# A nanobody against a Dyadobacter immunity protein

Our target is the self-protective colicin-like immunity protein from Dyadobacter, or possibly one domain of it.

Target sequence: MVSNLKAQTDNLFQELITLLTAESKFDSYNSQFLQYVQEKHHFIQQNTDEAEVLEAIRGINRYSDEFSFTDINTKKIKVTIDNLYNLANRS

Starting nanobody: QVQLQESGGGLVQAGGSLRLSCTTSGFTVYIAGVSWFRQAPGEEREFVGAIRGSRGTTDYADSVKGRFTISRDNAKNTFYLQMNSLKTEDTAVYYCAKARGPVDNYGVEQFPYWGQGTQVTVSS

Backbone model:
Amino acid sequence: MVSNLKAQTDNLFQELITLLTAESKFDSYNSQFLQYVQEKHHFIQQNTDEAEVLEAIRGINRYSDEFSFTDINTKKIKVTIDNLYNLANRS
Amino acid sequence: QVQLQESGGGLVQAGGSLRLSCTTSGFTVYIAGVSWFRQAPGEEREFVGAIRGSRGTTDYADSVKGRFTISRDNAKNTFYLQMNSLKTEDTAVYYCAKARGPVDNYGVEQFPYWGQGTQVTVSS
Repeated sequence: MVSNLKAQTDNLFQELITLLTAESKFDSYNSQFLQYVQEKHHFIQQNTDEAEVLEAIRGINRYSDEFSFTDINTKKIKVTIDNLYNLANRS
Repeated sequence: QVQLQESGGGLVQAGGSLRLSCTTSGFTVYIAGVSWFRQAPGEEREFVGAIRGSRGTTDYADSVKGRFTISRDNAKNTFYLQMNSLKTEDTAVYYCAKARGPVDNYGVEQFPYWGQGTQVTVSS
């Protein structure tokens, strides 16, 4: 049985991964951030500790500041990360 | 299976210049940044400088700011540490290191990947 919170989190991670996959085609340095996000997604799928999940998402937010994205996707990426944080913080 | 390899160390007189290289291999993705550290005999590893992210933002320890410059060459998977106006206190083994994610501080524990080091000796 998959919890509603887990399904929402997985959907947001998949959206972020889709955006970063597209961004990696424009600037290959973004593949480093994509790999990090994929690793954290796998971590969260294995871990239900609220504090550890929140810390993983905070790590994603901090790392995103080191990368540049296209004008097309920058806002969506930032909003998706914010949505992940808000979801994890409200549980 | 990630590897970092430093090169370019050697003996140089005070006031001189030297360029170190850090070549990366075994990564499945392009590496945007590394951090440089150094260790003199009997001392702990000390942060020297870093280059981070797709923008290539740099940060330097106060002791080397203005004398050392970090750059990268994406086509060669190589990072450089250009050391100018060298002093005898710059004598150390120099290491390049890579974090797995964002770097909140430059403590050695933040870095799971290290090169073997290259000796720099500055004579008076």

The site is mostly helical. One side runs from target S28 to Y36, and the other from G59 to E66, continuing into a loop at F67 and S68. Numbering is sequential along each chain, with no antibody scheme.

All structures and outcomes here are computed; none comes from a measurement. We compare each trial with the reference, the best design so far, and every replacement is on the nanobody.

## Where the CDRs meet the site

We begin in CDR3 with G101K, at a glycine that only grazes target Y36 and Y63. The replacement is predicted to impair binding severely. No reliable complex emerges, perhaps because the loop needs glycine's flexibility or has no room for lysine.

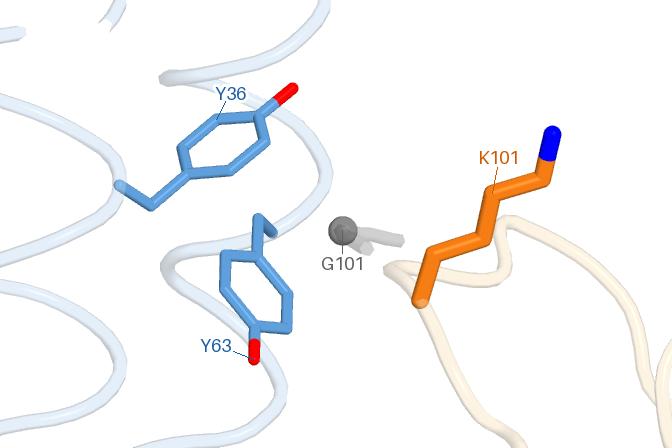
G101K beside target Y36 and Y63, with the old side chain gray, the new one orange and target residues blue. These views use one predicted model apiece and draw its polar contacts as dashes; the discussion ignores those that don't recur across predictions.

In CDR2, G53N replaces a glycine that brushes target E66. The predicted effect is strongly negative, and the nanobody cannot be placed with confidence. Asparagine may crowd the loop where it approaches the target.

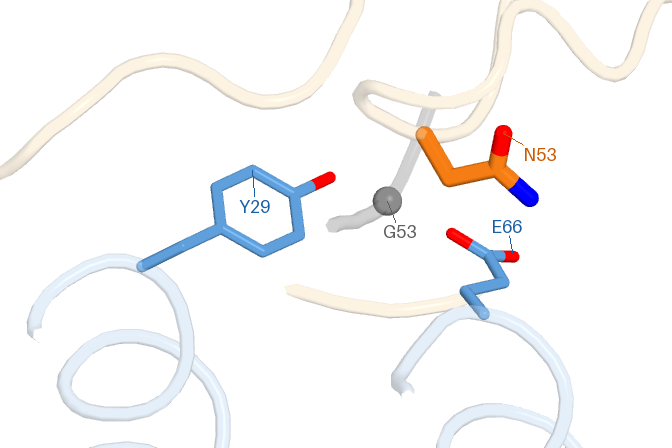
G53N with target Y29 and E66.

Now take Y30S in CDR1, where the tyrosine rests against target S28 and Y29. This is predicted to impair binding greatly. The binding mode becomes uncertain, and serine is probably too small to cover the same surface.

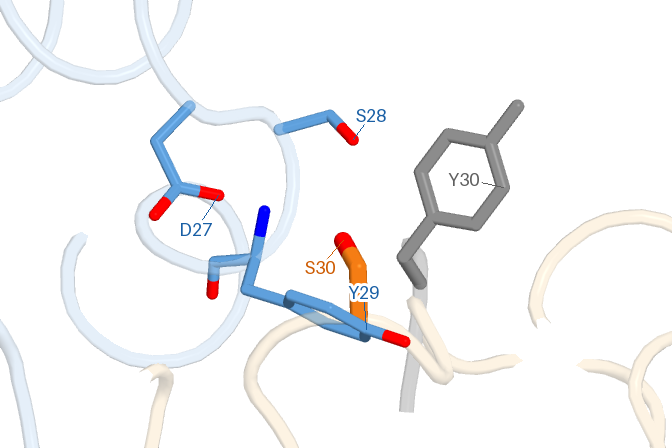
Y30S laid onto the reference pose, with target D27, S28 and Y29.

Nearby, A32W enlarges an alanine that lies against target Y29 and hydrogen-bonds through its backbone to target Q32. We get a large negative predicted effect, with no dependable pose. Where the backbone comes this close, an indole ring is unlikely to fit.

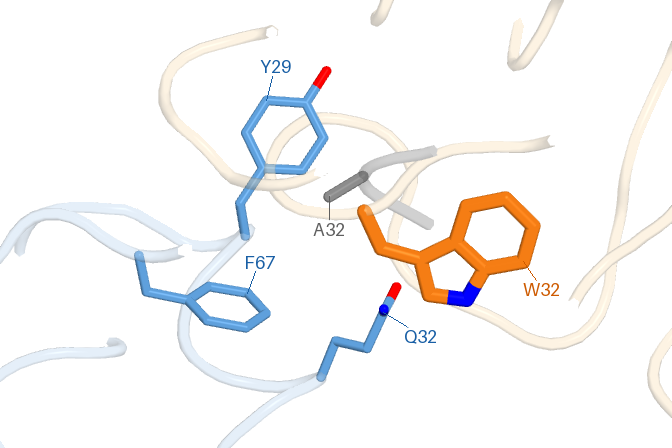
A32W laid onto the reference pose, with target Y29, Q32 and F67.

Back in CDR2, R55K exchanges one positive residue for another. The arginine hydrogen-bonds to target S68 and to the backbone of D65 and F67. Lysine is predicted to improve binding, and this variant becomes the reference. It keeps the bond to the D65 backbone, lies along target D65 through S68, and pairs backbone to backbone with E66. Nanobody N74 also gains a backbone hydrogen bond to target Y29. The slimmer side chain may let the loop settle more snugly.

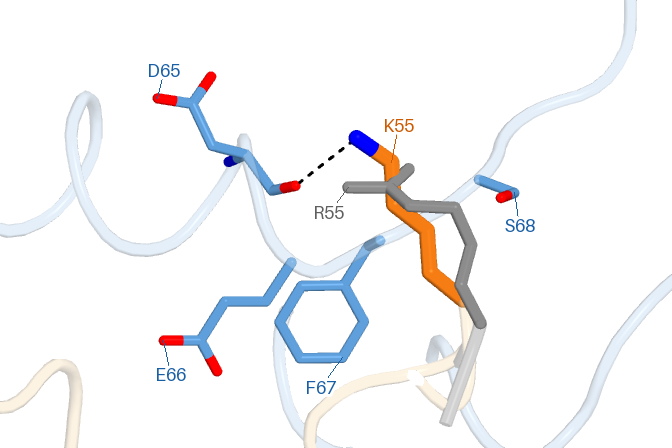
R55K with target D65, E66, F67 and S68.

## CDR1 and CDR2 around target Y29

With K55 carried forward, V29G removes a CDR1 side chain that leans on target S31 and Q35. Predicted binding is about the same, so the reference stays. Glycine only skims S31, and nanobody T28 trades its hydrogen bond to target Q35 for packing. Valine apparently adds little here.

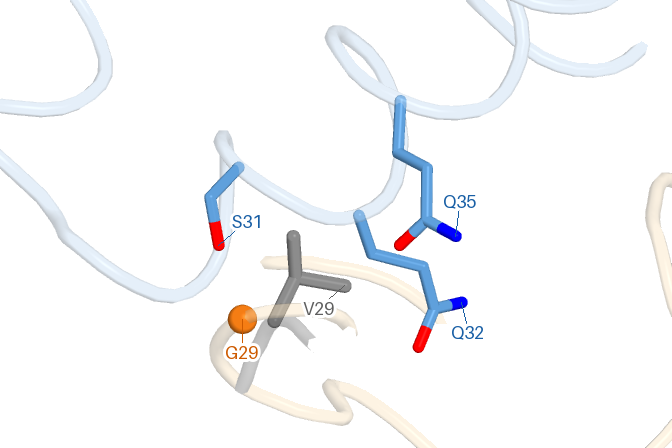
V29G with target S31, Q32 and Q35.

Next is S54Y in CDR2. The serine nestles against target Y29 and F67, hydrogen-bonds to N30 and the S68 backbone, and pairs its own backbone with that of E66. Tyrosine is predicted to impair binding severely, leaving no trustworthy arrangement. A ring probably cannot enter the space where the small hydroxyl sits.

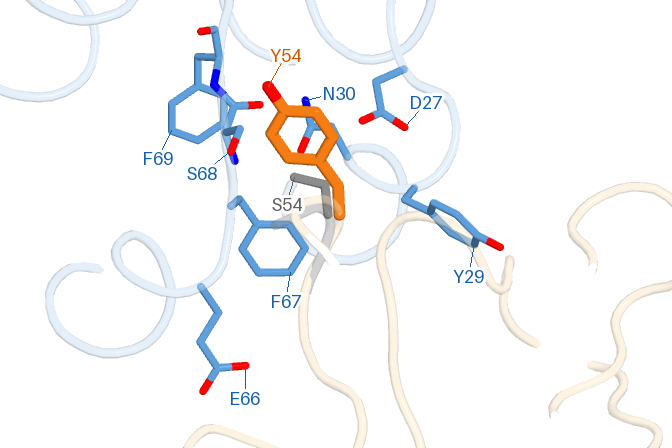
S54Y laid onto the reference pose, with target Y29, N30, E66, F67 and S68.

Y30S now comes up in the K55 background, where the tyrosine touches target S28 and its backbone hydrogen-bonds to target S31. The predicted effect is again strongly negative, and the placement is uncertain. Serine could offer the same backbone bond, which points to the lost side chain as the cause.

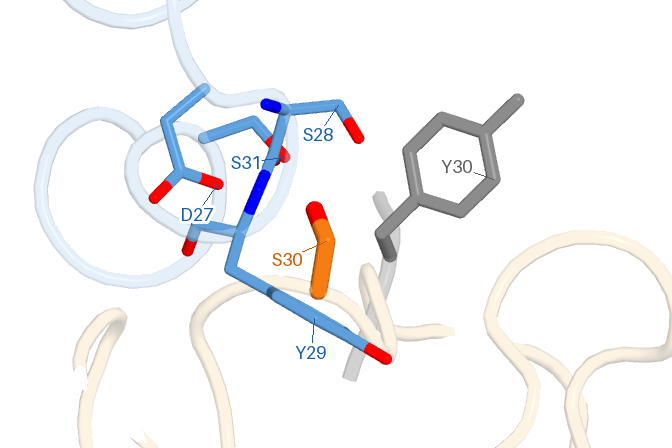
Y30S laid onto the reference pose, with target D27, S28, Y29 and S31.

What about V29H, at the valine that meets target S31 and Q35? The predicted effect is positive, and H29 joins K55 in the reference. Histidine keeps both contacts and reaches target Q32. Nanobody A32 now packs against Q32 too, although T28 loses its hydrogen bond to target Q35. A larger, polar ring plausibly suits this surface of serine and glutamines.

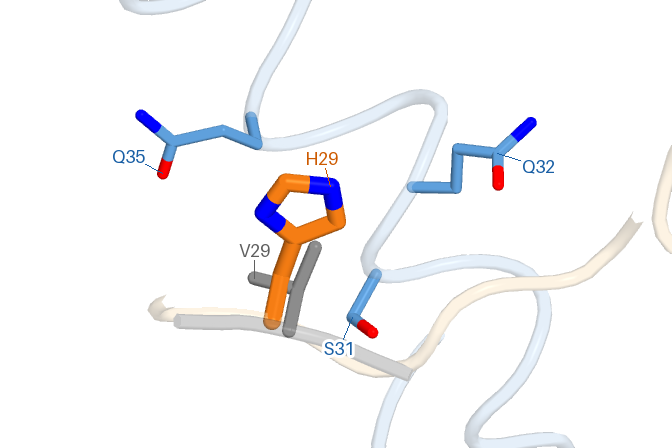
V29H with target S31, Q32 and Q35.

## CDR3, the helices and the neighboring loops

P102W replaces a CDR3 proline seated among target Y36, G59, R62 and Y63. Tryptophan is predicted to impair binding greatly. The nanobody adopts a different pose, with W102 against target K78, outside the original site. The likely reading is that the proline's seat cannot hold so large a ring.

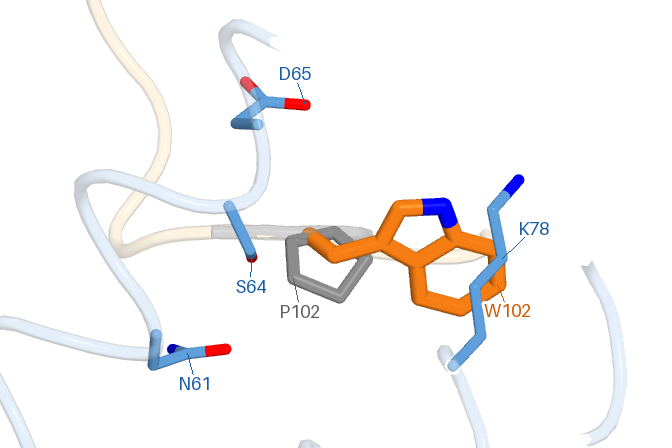
P102W with the old binder laid onto the new pose, showing target N61, S64, D65 and K78.

Further along, D104L replaces an aspartate that has only slight contact with target R62 in this reference. The predicted effect is large and negative, and no convincing complex forms. That slight contact hardly explains it, but the pair forms a salt bridge in the starting design, so the charge may matter.

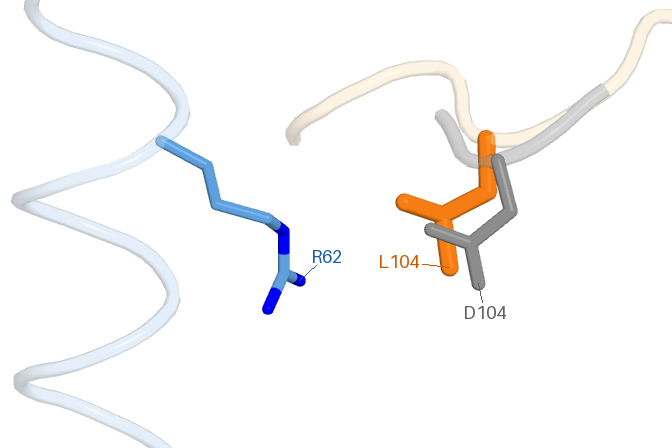
D104L laid onto the reference pose, with target R62.

The next trial combines T28P, H29I and P102Y. The threonine grazes target Q35, the histidine covers target S31, Q32 and Q35, and the proline sits among target Y36, G59, R62 and Y63. Together they are predicted to impair binding severely, with no reliable pose. Given the tryptophan result, tyrosine is a suspect, but we cannot separate the replacements.

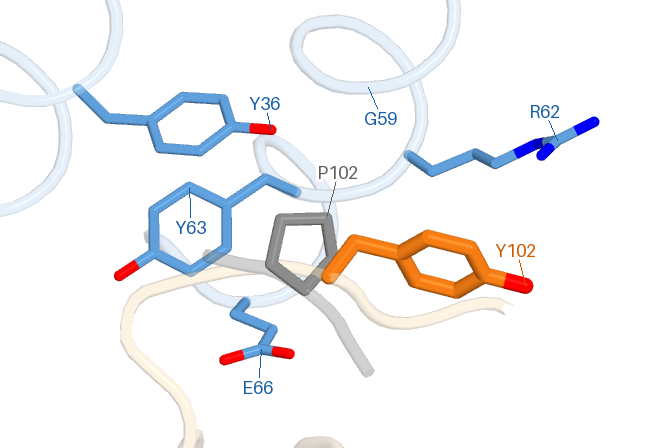
P102Y with target Y36, G59, R62, Y63 and E66.

With S54W we revisit the CDR2 serine that touches target Y29 and F67 and bonds to N30, E66 and S68. The predicted effect is strongly negative. As with tyrosine, the placement is unresolved, suggesting a tight polar niche that excludes aromatic rings.

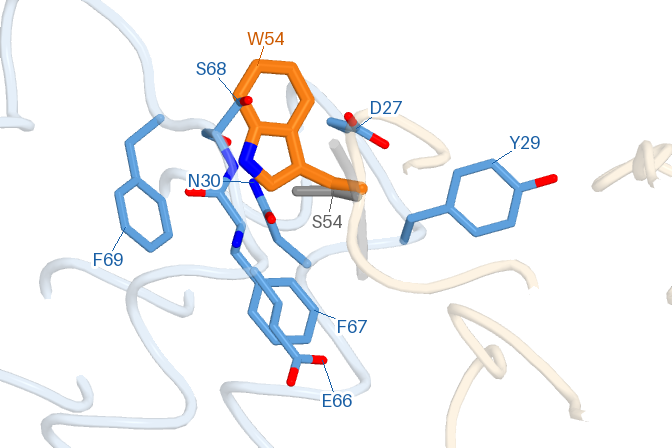
S54W laid onto the reference pose, with target Y29, N30, E66, F67 and S68.

At the base of CDR3, K98W replaces a lysine that just reaches target Q32. The predicted effect is roughly neutral, and the reference keeps lysine. Tryptophan does hydrogen-bond to Q32, and nanobody R100 gains packing and a salt bridge with target E39. So added contacts need not improve a prediction, and these do not tell us why.

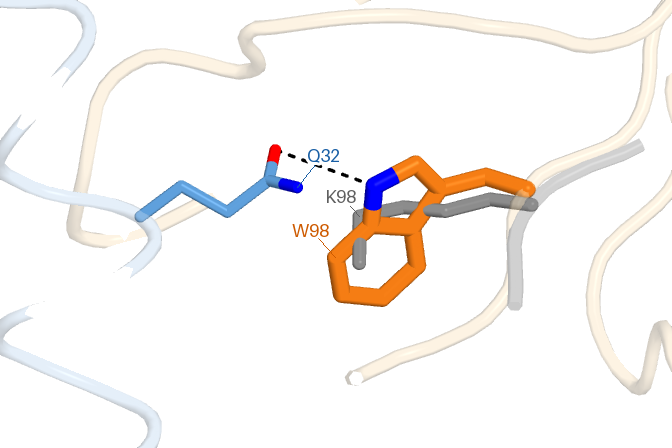
K98W with target Q32.

## Across the binding face

Now consider T28S, Y30I and Q110E together. In CDR1, the threonine brushes target Q35, while the tyrosine meets target S28 and makes a backbone hydrogen bond to target S31. The CDR3 glutamine has no consistent target contact. The combination is predicted to improve binding, and all three replacements enter the reference. Isoleucine keeps the tyrosine's contacts and adds packing against target Y29. The new serine still only brushes Q35, and the glutamate finds no lasting partner. A better hydrophobic fit at position 30 is plausible, but no variant isolates it.

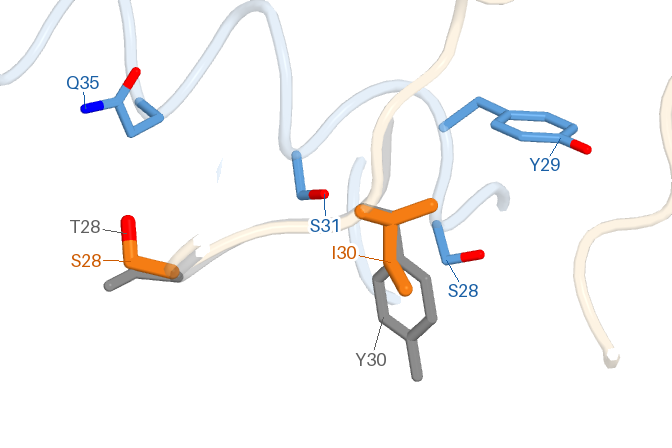
Y30I and T28S with target S28, Y29, S31 and Q35.

K55V shortens the CDR2 lysine that runs along target D65 through S68 and bonds to the backbones of D65 and E66. Valine is predicted to impair binding greatly. It retains the E66 backbone pairing and touches E66 and F67, but loses D65 and S68. Both lysine and arginine do reach those residues, so length, and perhaps positive charge beside this acidic patch, seems important.

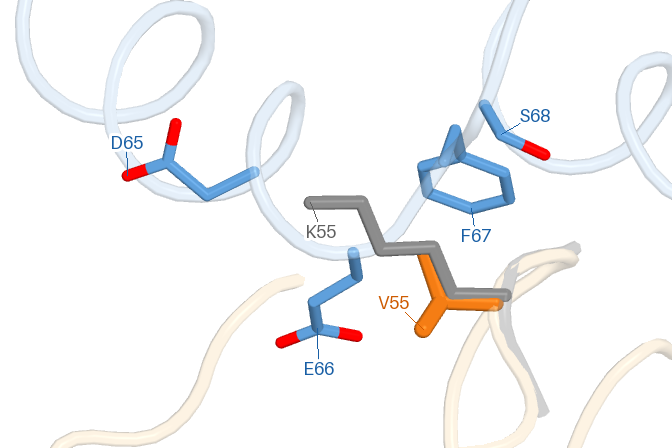
K55V with target D65, E66, F67 and S68.

In CDR1, I31N replaces an isoleucine that lightly touches target Y29 and Q32. Here the predicted effect is large and negative. Asparagine makes no stable target contact, nanobody A32 loses its packing against target Q32, and P102 no longer packs against target R62. Isoleucine may support the shape of the loops, which would explain losses beyond its own position.

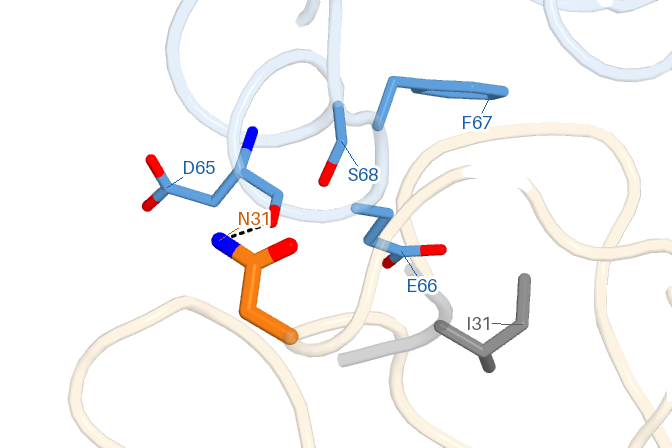
I31N with the old binder laid onto the new pose, showing target D65, E66, F67 and S68.

Another trial brings together H29V, K55R and P102Y. The histidine contacts target S31, Q32 and Q35, the lysine follows target D65 through S68, and the proline meets target Y36, G59, R62 and Y63. This set is predicted to impair binding severely, and no credible pose results. It reverses two favorable replacements while adding bulk at position 102, so we cannot assign the loss to any one.

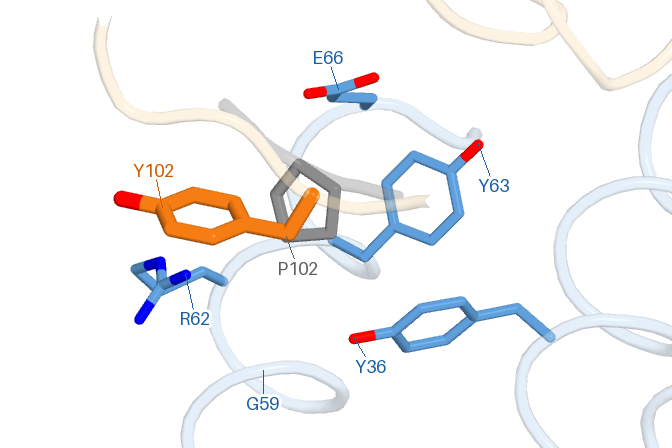
P102Y laid onto the reference pose, with target Y36, G59, R62, Y63 and E66.

P102T alone puts a residue of similar size into the proline's seat among target Y36, G59, R62 and Y63. The predicted effect is strongly negative, and the complex is poorly defined. Bulk therefore seems only part of the story at this position. Proline's nonpolar ring, or its restraint on the backbone, probably matters too.

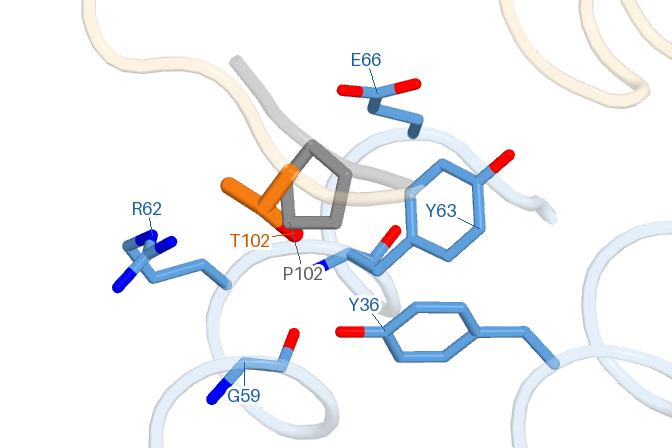
P102T laid onto the reference pose, with target Y36, G59, R62, Y63 and E66.

## The whole interface

The best design in this series carries T28S, V29H, Y30I, R55K and Q110E. Its predicted binding is far better than that of the start, and its interface is modelled with confidence.

Final nanobody: QVQLQESGGGLVQAGGSLRLSCTTSGFSHIIAGVSWFRQAPGEEREFVGAIRGSKGTTDYADSVKGRFTISRDNAKNTFYLQMNSLKTEDTAVYYCAKARGPVDNYGVEEFPYWGQGTQVTVSS

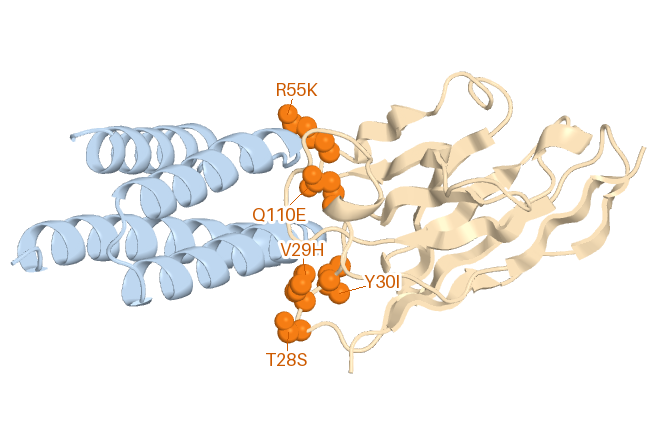
The final complex, with the target pale blue, the nanobody pale orange and side chains that differ from the start as orange spheres.

So what does this target want? In CDR1, the predictions favor histidine at position 29, against target S31, Q32 and Q35, and a substantial hydrophobic side chain at 30, against target S28 and Y29. They also favor keeping isoleucine at 31 and a small residue at 32.

In CDR2, they favor glycine at 53, a small hydrogen-bonding serine at 54, and a long positive side chain at 55, with lysine ahead of arginine. Nanobody R52 forms a salt bridge with target E66, and framework R72 and N74 rest against target Y29, though no trial tests them.

In CDR3, the predictions favor G101, P102 seated between the target's helices, and D104 paired with target R62. They argue against aromatic bulk at nanobody positions 32, 54 and 102, small polar residues at 30, 31 and 102, and valine at 55. They also advise care with lightly contacting residues such as G53, G101 and I31, whose replacement can cost far more than their contacts suggest.